# Mutations in an antibody Fv against a bacterial DUF2442 domain-containing protein

Target, a bacterial DUF2442 domain-containing protein: MKEYHTVSAISFTATTMSVQIDGVERVFDLAALSEKLAKASEQERREFEISPAGYGIHWPRIDEDLSVDGLLGVVHAPATQRKTA

Starting Fv, with heavy (H:) and light (L:) chains each numbered sequentially: VH: QVQLQESGPGLVEPSGTLSLTCAVSGGSSSVHLYYTWVRQTPGTGLEWIGEINMLGNTNYNPSLKSRVTISVDKSKNQFSLKLSSVIAADTAAYYCARLRFARGYLDYWGQGTLVTVSS VL: DIQMTQSPSSLSASVGDRVSITCRASQNIGNYLNWYQQKPGKAPKLLINAASKLQSGVPSRVSGSGSGTDFTLTISSLQSEDFATYYCQQGYSRTITFGQGTKVEIK

Backbone model:
Amino acid sequence: MKEYHTVSAISFTATTMSVQIDGVERVFDLAALSEKLAKASEQERREFEISPAGYGIHWPRIDEDLSVDGLLGVVHAPATQRKTA
Amino acid sequence: QVQLQESGPGLVEPSGTLSLTCAVSGGSSSVHLYYTWVRQTPGTGLEWIGEINMLGNTNYNPSLKSRVTISVDKSKNQFSLKLSSVIAADTAAYYCARLRFARGYLDYWGQGTLVTVSS
Amino acid sequence: DIQMTQSPSSLSASVGDRVSITCRASQNIGNYLNWYQQKPGKAPKLLINAASKLQSGVPSRVSGSGSGTDFTLTISSLQSEDFATYYCQQGYSRTITFGQGTKVEIK
Repeated sequence: MKEYHTVSAISFTATTMSVQIDGVERVFDLAALSEKLAKASEQERREFEISPAGYGIHWPRIDEDLSVDGLLGVVHAPATQRKTA
Repeated sequence: QVQLQESGPGLVEPSGTLSLTCAVSGGSSSVHLYYTWVRQTPGTGLEWIGEINMLGNTNYNPSLKSRVTISVDKSKNQFSLKLSSVIAADTAAYYCARLRFARGYLDYWGQGTLVTVSS
Repeated sequence: DIQMTQSPSSLSASVGDRVSITCRASQNIGNYLNWYQQKPGKAPKLLINAASKLQSGVPSRVSGSGSGTDFTLTISSLQSEDFATYYCQQGYSRTITFGQGTKVEIK
């Protein structure tokens, strides 16, 4: 099974999530990223599972999923703009 | 509660294009949610067709990839399936479902719709 | 593709029986194994994710176990509403695959 992504180094500040995807650090504003994560306690945020091929991250206590393709789309594309249809 | 409902023609001519729409109601929209098409026959059982997220990112079953297009209409909270060049073996019940992508399970399913490929 | 092989293909049982259904993956899938129940004319219903985690509303007589390549769904005391077809499904790879199903019929 070939991995899609390498995901590591997930950490939080009060307002951001930082994660390393394929060797590149990405930083996301929690309020824009996920209301559940933004409202979650520090302990709830730390309890996550990374999928085996790096497809996504699951937080069991708050029932939240983030997809790595979704994260890369948010970071690589302006929030309101796409280059093609 | 999240609800999914398939719609589209139940009869398709051989060599034509099967075209279905899944309307999603309830729940919140997110680029991290995926929606899938799955079909079922007595001969092939359950077969995953492909997936899409609200950004339009897709992934297809390699066995069907050359004939499959899945699209999303964000404004209507709908996604669609097109399967081209249909044959009798494409006769199946077609379901749409929501995929929890990180754990890889399908937590909400539509009722399913039978599509018959008739000569 | 990861092949999922269920055994048996069908079984007959009586109310009160203990039944077990096995699922074998063609490669190690950790605990990325899900179970569904399907009744005639209905969509599949998710029972278990992560090999053993019951979905809300699923009765405790239903349980799942296993990891790696070998998984088991067990119904400890079969009830009339449990006569259905059961499917395993791996969520490990990008290409989702299902077992061929196990039909549990009334004896």

All structures and binding effects are predictions drawn from computer models of the interface, and none is measured.

## H:R100→L

H:R100→L, in CDR-H3, ranks about level with the starting design, which remains the template. Arginine forms salt bridges with target D63 and D65, whereas the uncharged leucine rests against target H58. The binder shifts, so that H:H32 loses contacts with target S67, G70 and L71 while H:S28 and H:S30 reach target K36. These gains and losses may cancel.

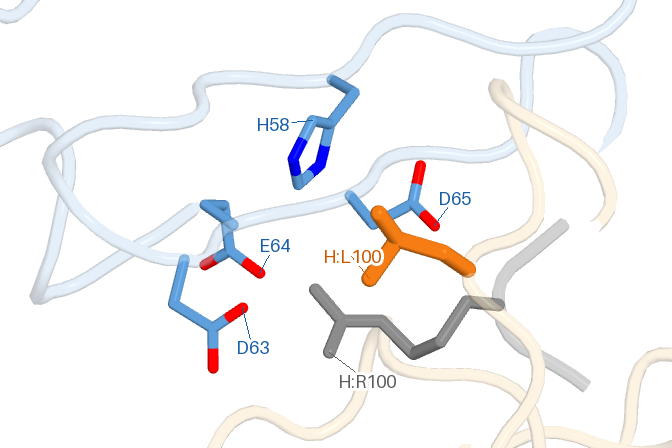
H:R100→L near target H58, D63, E64 and D65, with the old side chain gray, the new one orange and target residues blue. Here and below, any dashes link polar atoms that lie close in one sampled model; some don't hold up in repeat predictions, and the text doesn't count them.

## H:N57→L

In CDR-H2, H:N57→L leaves predicted binding essentially unchanged and is not adopted. Asparagine only grazes target D69. Leucine packs against it in a shifted pose, but a hydrocarbon side chain offers a carboxylate no polar partner, which may explain why the closer contact brings no benefit.

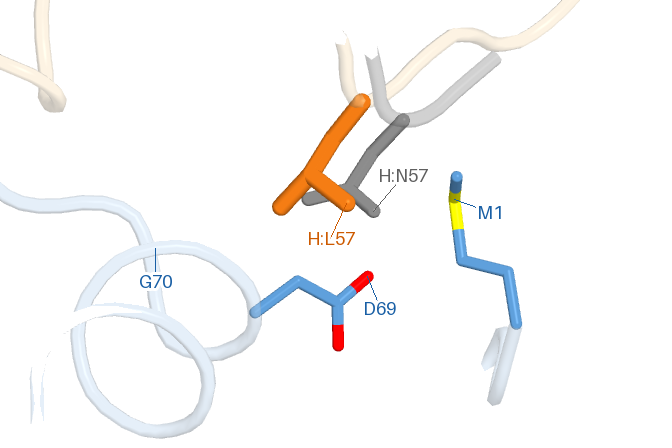
H:N57→L with target M1, D69 and G70.

## H:H32→I

The CDR-H1 variant H:H32→I ranks lower than the template. Histidine lies against target L66, G70 and L71, where a strand leads into a helix, and hydrogen-bonds to the backbone of target S67. Isoleucine has neither a flat ring nor a polar group to reproduce this fit. The variant cannot be placed reliably on the target, however, so its contacts are unknown and the explanation is tentative.

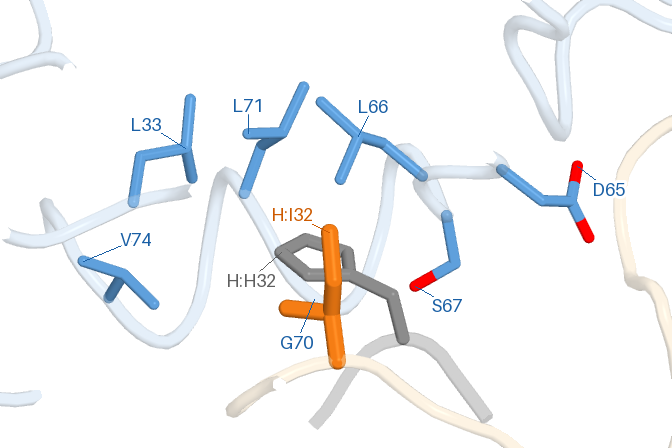
H:H32→I among target L33, D65, L66, S67, G70, L71 and V74.

## H:G104→R

The predicted effect of H:G104→R in CDR-H3 is positive, and this variant becomes the template. Glycine makes no stable contact with the target, while arginine extends to the loop residue Y55 on the target. Its long chain and flat guanidinium group suit an aromatic surface, and this added packing probably outweighs the loss of contact between H:Y34 and target S67.

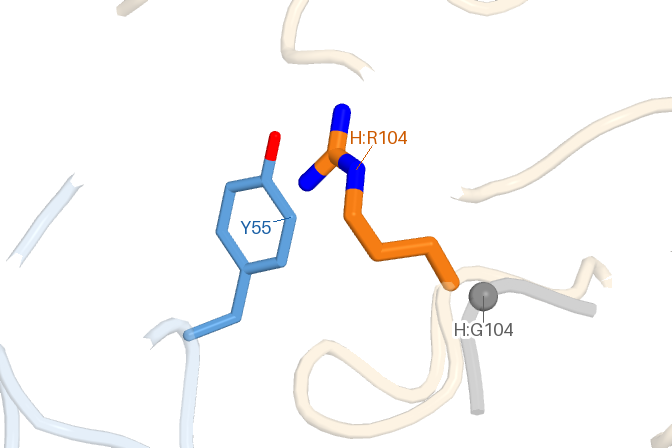
H:G104→R beside target Y55.

## L:Y92→D

L:Y92→D, in CDR-L3, is predicted to bind worse and is discarded. Tyrosine packs against target M1, and its backbone hydrogen-bonds to target Y55. The short, charged aspartate only brushes this largely nonpolar patch, which probably needs a larger, more hydrophobic partner. The pose also moves: L:R94 gains a salt bridge to target D69, but H:H32 and H:Y34 lose their hydrogen bonds to target S67 and D69, respectively.

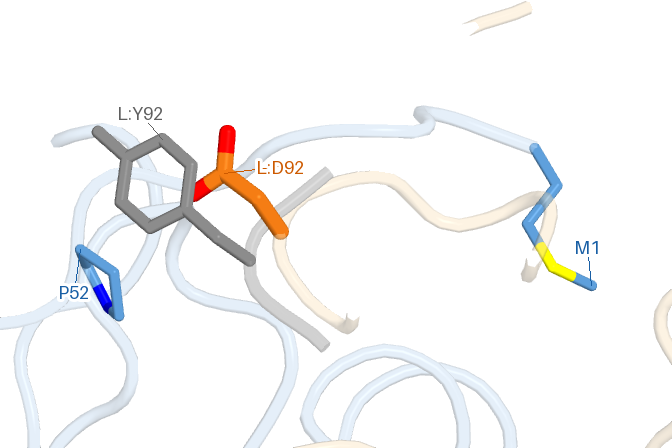
L:Y92→D with target M1 and P52.

## H:L55→I

H:L55→I in CDR-H2 ranks below the template. Leucine lightly touches target D69 and G73 in the helix, and isoleucine keeps only the faint contact with G73. H:F101 gains a backbone hydrogen bond to target D65, while H:Y34 loses its bond to target D69. Branching closer to the backbone may disturb the local fit, though such light contacts explain little on their own.

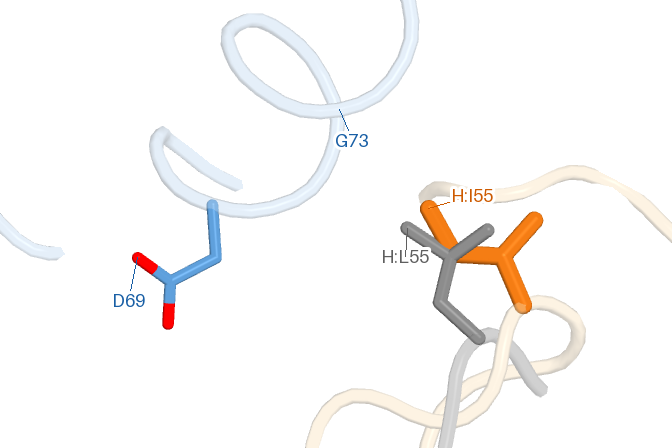
H:L55→I near target D69 and G73.

## H:Y34→H

The CDR-H1 mutation H:Y34→H is predicted to destabilize the complex and is not kept. Tyrosine packs against target D69 and hydrogen-bonds to it. Histidine instead contacts target S67, and H:H32 loses its hydrogen bond to the S67 backbone. Although histidine can donate a hydrogen bond, it is probably too short to stand in for the tyrosine hydroxyl.

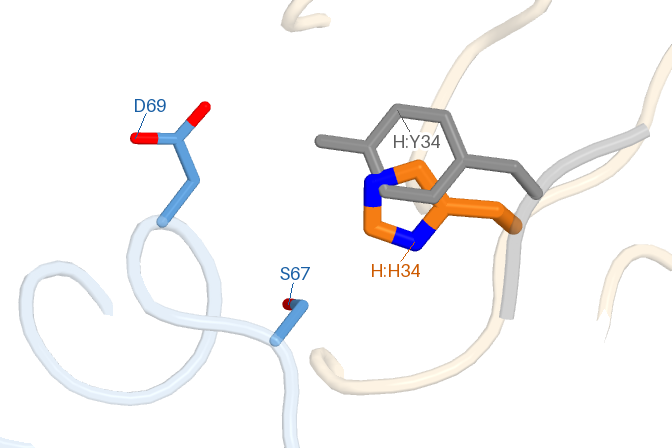
H:Y34→H with target S67 and D69.

## L:G91→R

For L:G91→R in CDR-L3, the predicted effect is negative, so the template stands. Glycine sits at the edge of target Y55, and arginine finds no lasting target partner. In the shifted pose, H:Y34 trades its hydrogen bond with target D69 for one with S67, while H:V31 and H:H32 lose contacts with target G70 and S67, respectively. The added bulk may displace neighboring loops without contributing a contact of its own.

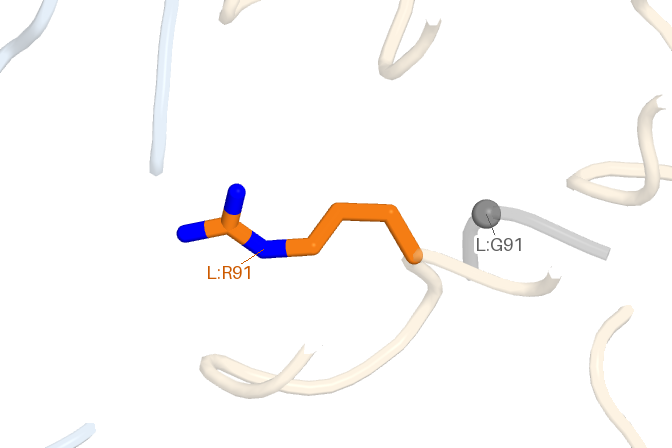
H and L chain context aside, this close-up shows L:G91→R, with no target residue near enough to be drawn.

## H:F101→G

H:F101→G, in CDR-H3, is predicted to bind better and is carried forward. Phenylalanine packs against target Y4, Y55 and S67, whereas glycine makes only slight contact with target Y55 and D65. With the ring gone, the backbones of H:A102 and H:R103 hydrogen-bond to target D65, and H:Y34 regains target S67. The smaller, more flexible residue likely lets the loop settle against the target strand, enough to offset the loss of the H:R100 salt bridges to target D63 and D65.

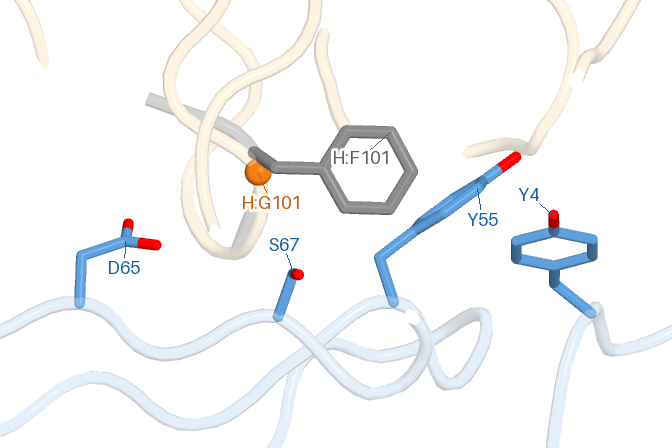
H:F101→G with target Y4, Y55, D65 and S67.

## H:Y105→D

The CDR-H3 variant H:Y105→D ranks higher and becomes the new template. Neither tyrosine nor aspartate holds a steady contact with the target, so the effect appears indirect. H:R100 recovers its salt bridge to target D63, and H:A102 gains packing against target H58. An acidic residue might help organize this arginine-rich loop, but the contacts do not establish a mechanism.

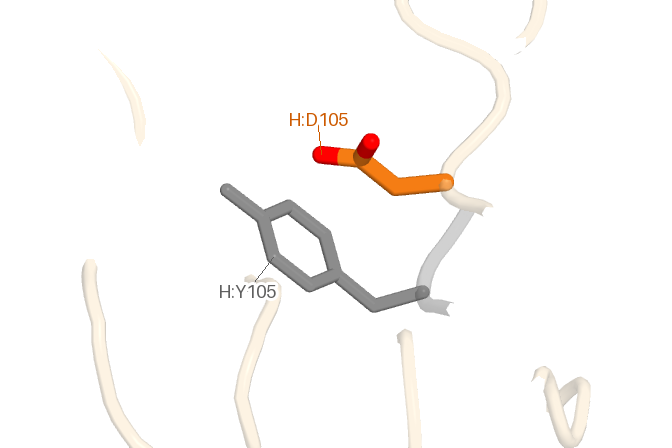
H:Y105→D, with no target residue close enough to be drawn.

## H:G56→S

H:G56→S in CDR-H2 has a neutral predicted effect, and glycine is retained. Neither residue engages the target consistently. The small polar side chain appears to be tolerated at a position that contributes little to the interface.

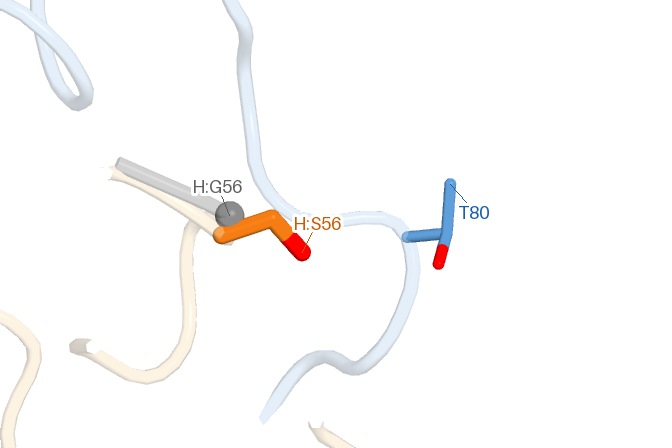
H:G56→S with target T80.

## H:A102→K

H:A102→K, in CDR-H3, ranks far lower than the template and is dropped. Alanine fits against target G56, I57 and H58, and its backbone hydrogen-bonds to target D65. Lysine keeps these contacts, reaches target S51 and forms a salt bridge with target E49. However, H:R103 gives up E49 and turns to target D63 and D65, which H:R100 loses. The lysine thus seems to take over an acid that is already paired, disrupting the arginines and probably crowding a site suited to a methyl group.

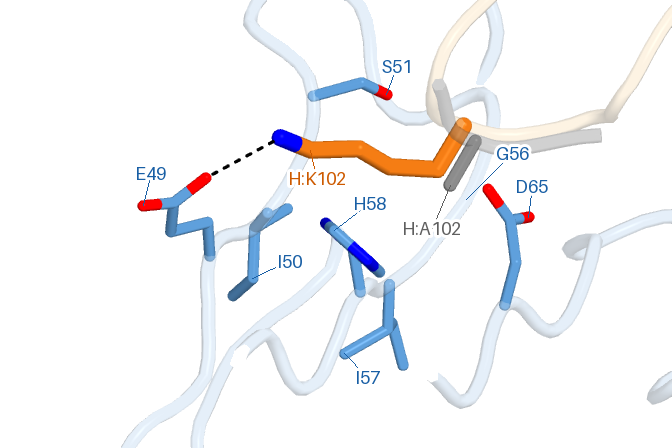
H:A102→K among target E49, I50, S51, G56, I57, H58 and D65.

## H:Y34→F

Removing a hydroxyl from CDR-H1 with H:Y34→F is predicted to weaken binding, and tyrosine stays. Phenylalanine still packs against target D69 but cannot hydrogen-bond to it, and the contact with target S67 disappears. A salt bridge gained between L:R94 and target D69 does not compensate. Together with the histidine variant, this suggests that the position needs both the reach and the hydroxyl of tyrosine.

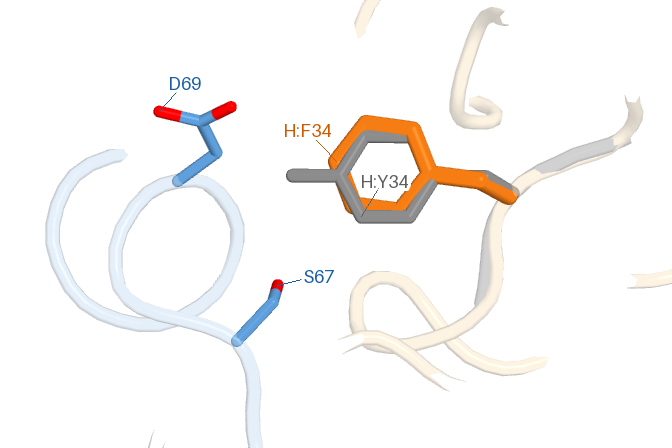
H:Y34→F beside target S67 and D69.

## L:Y92→L

The CDR-L3 variant L:Y92→L ranks about the same as the template and does not replace it. Leucine preserves the tyrosine's packing against target M1 and P52, though the backbone hydrogen bond to target Y55 is absent. Set against the aspartate result, this suggests that hydrophobic bulk matters here more than an aromatic ring.

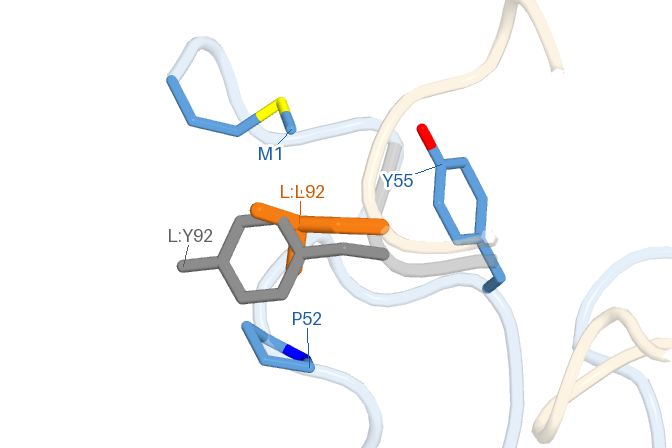
L:Y92→L with target M1, P52 and Y55.

## H:R100→Y

H:R100→Y in CDR-H3 has a strongly negative predicted effect, and arginine is kept. Arginine forms a salt bridge with target D63 and lies against target D65. Tyrosine packs on target H58 and D63, with a neutral hydrogen bond replacing the salt bridge. H:R103 loses its H58 contact and its backbone bond to D65, and H:V31 leaves target G70. Because leucine is tolerated in the starting design, lost charge alone is an incomplete explanation. The rigid ring may displace H:R103 from the arrangement it adopts in the current template.

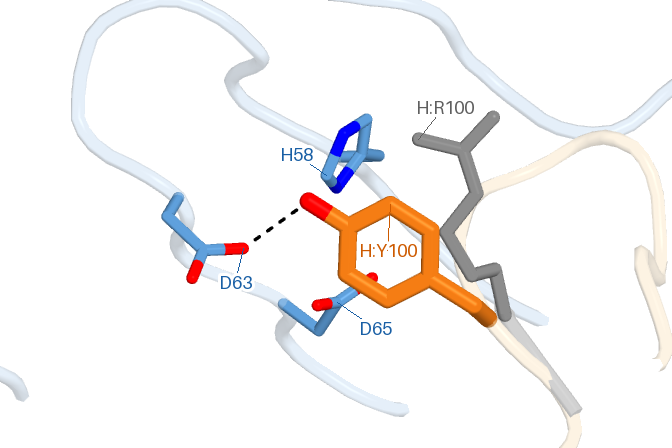
H:R100→Y with target H58, D63 and D65, the old binder laid onto the new pose.

## H:L55→K

With H:L55→K in CDR-H2, the Fv is predicted to bind worse, and the template is unchanged. Leucine packs against target G73, where the lack of a side chain exposes the helix backbone. Lysine only skims that surface and forms no salt bridge, while L:R94 loses contact with target Y4. Since isoleucine also ranks lower, the shape of leucine may matter as well as its hydrophobicity.

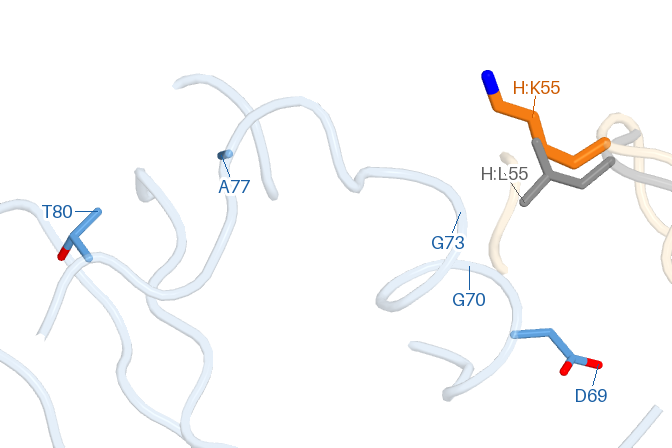
H:L55→K near target D69, G70, G73, A77 and T80.

## Final design

The best design combines H:G104→R, H:F101→G and H:Y105→D, all in CDR-H3. It ranks far higher than the starting design, and its interface is modelled with confidence.

Final Fv: VH: QVQLQESGPGLVEPSGTLSLTCAVSGGSSSVHLYYTWVRQTPGTGLEWIGEINMLGNTNYNPSLKSRVTISVDKSKNQFSLKLSSVIAADTAAYYCARLRGARRDLDYWGQGTLVTVSS VL: DIQMTQSPSSLSASVGDRVSITCRASQNIGNYLNWYQQKPGKAPKLLINAASKLQSGVPSRVSGSGSGTDFTLTISSLQSEDFATYYCQQGYSRTITFGQGTKVEIK

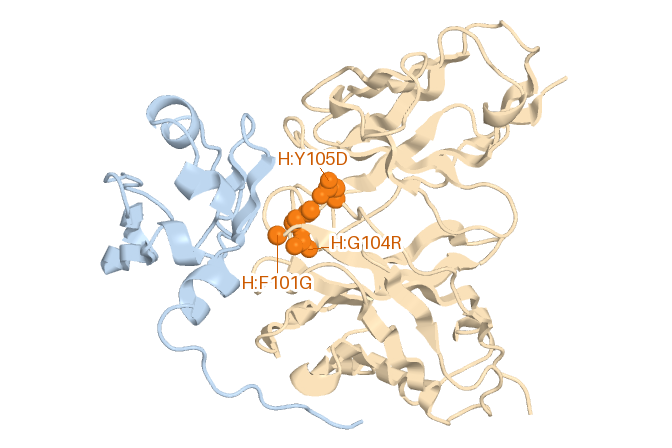
The final complex, with the target pale blue, the binder pale orange and the side chains that differ from the start as orange spheres.

## What the predictions favor against this target

Along the target strands carrying H58, D63 and D65, the predictions favor a closely fitting CDR-H3. Glycine at H:101 and alanine at H:102 accompany backbone hydrogen bonds from H:101 through H:103 to target D65. Arginines supply the longer reach: H:R100 pairs with target D63, H:R103 pairs with target E49, and H:R104 covers target Y55. Aspartate is preferred to tyrosine at H:105, apparently through an indirect effect.

Around the target helix, the favored residues are H:H32 against target L66, S67, G70 and L71, H:Y34 with its hydroxyl on target D69, and H:L55 against target G73. On the light chain, L:92 needs a sizeable hydrophobic side chain, tyrosine or leucine, for target M1 and P52. L:Y32 on target P52, L:R94 on target Y4 and Y55, and L:K53 paired with target D63 also contribute contacts, but their preferences are untested.

The predictions argue against bulk at L:91, H:101 and H:102, tyrosine at H:100, aspartate at L:92, and the tested replacements of H:H32, H:Y34 and H:L55. Although the site is acidic, added positive charge is not favored in general, and it ranks especially low where it appears to compete with an existing salt bridge.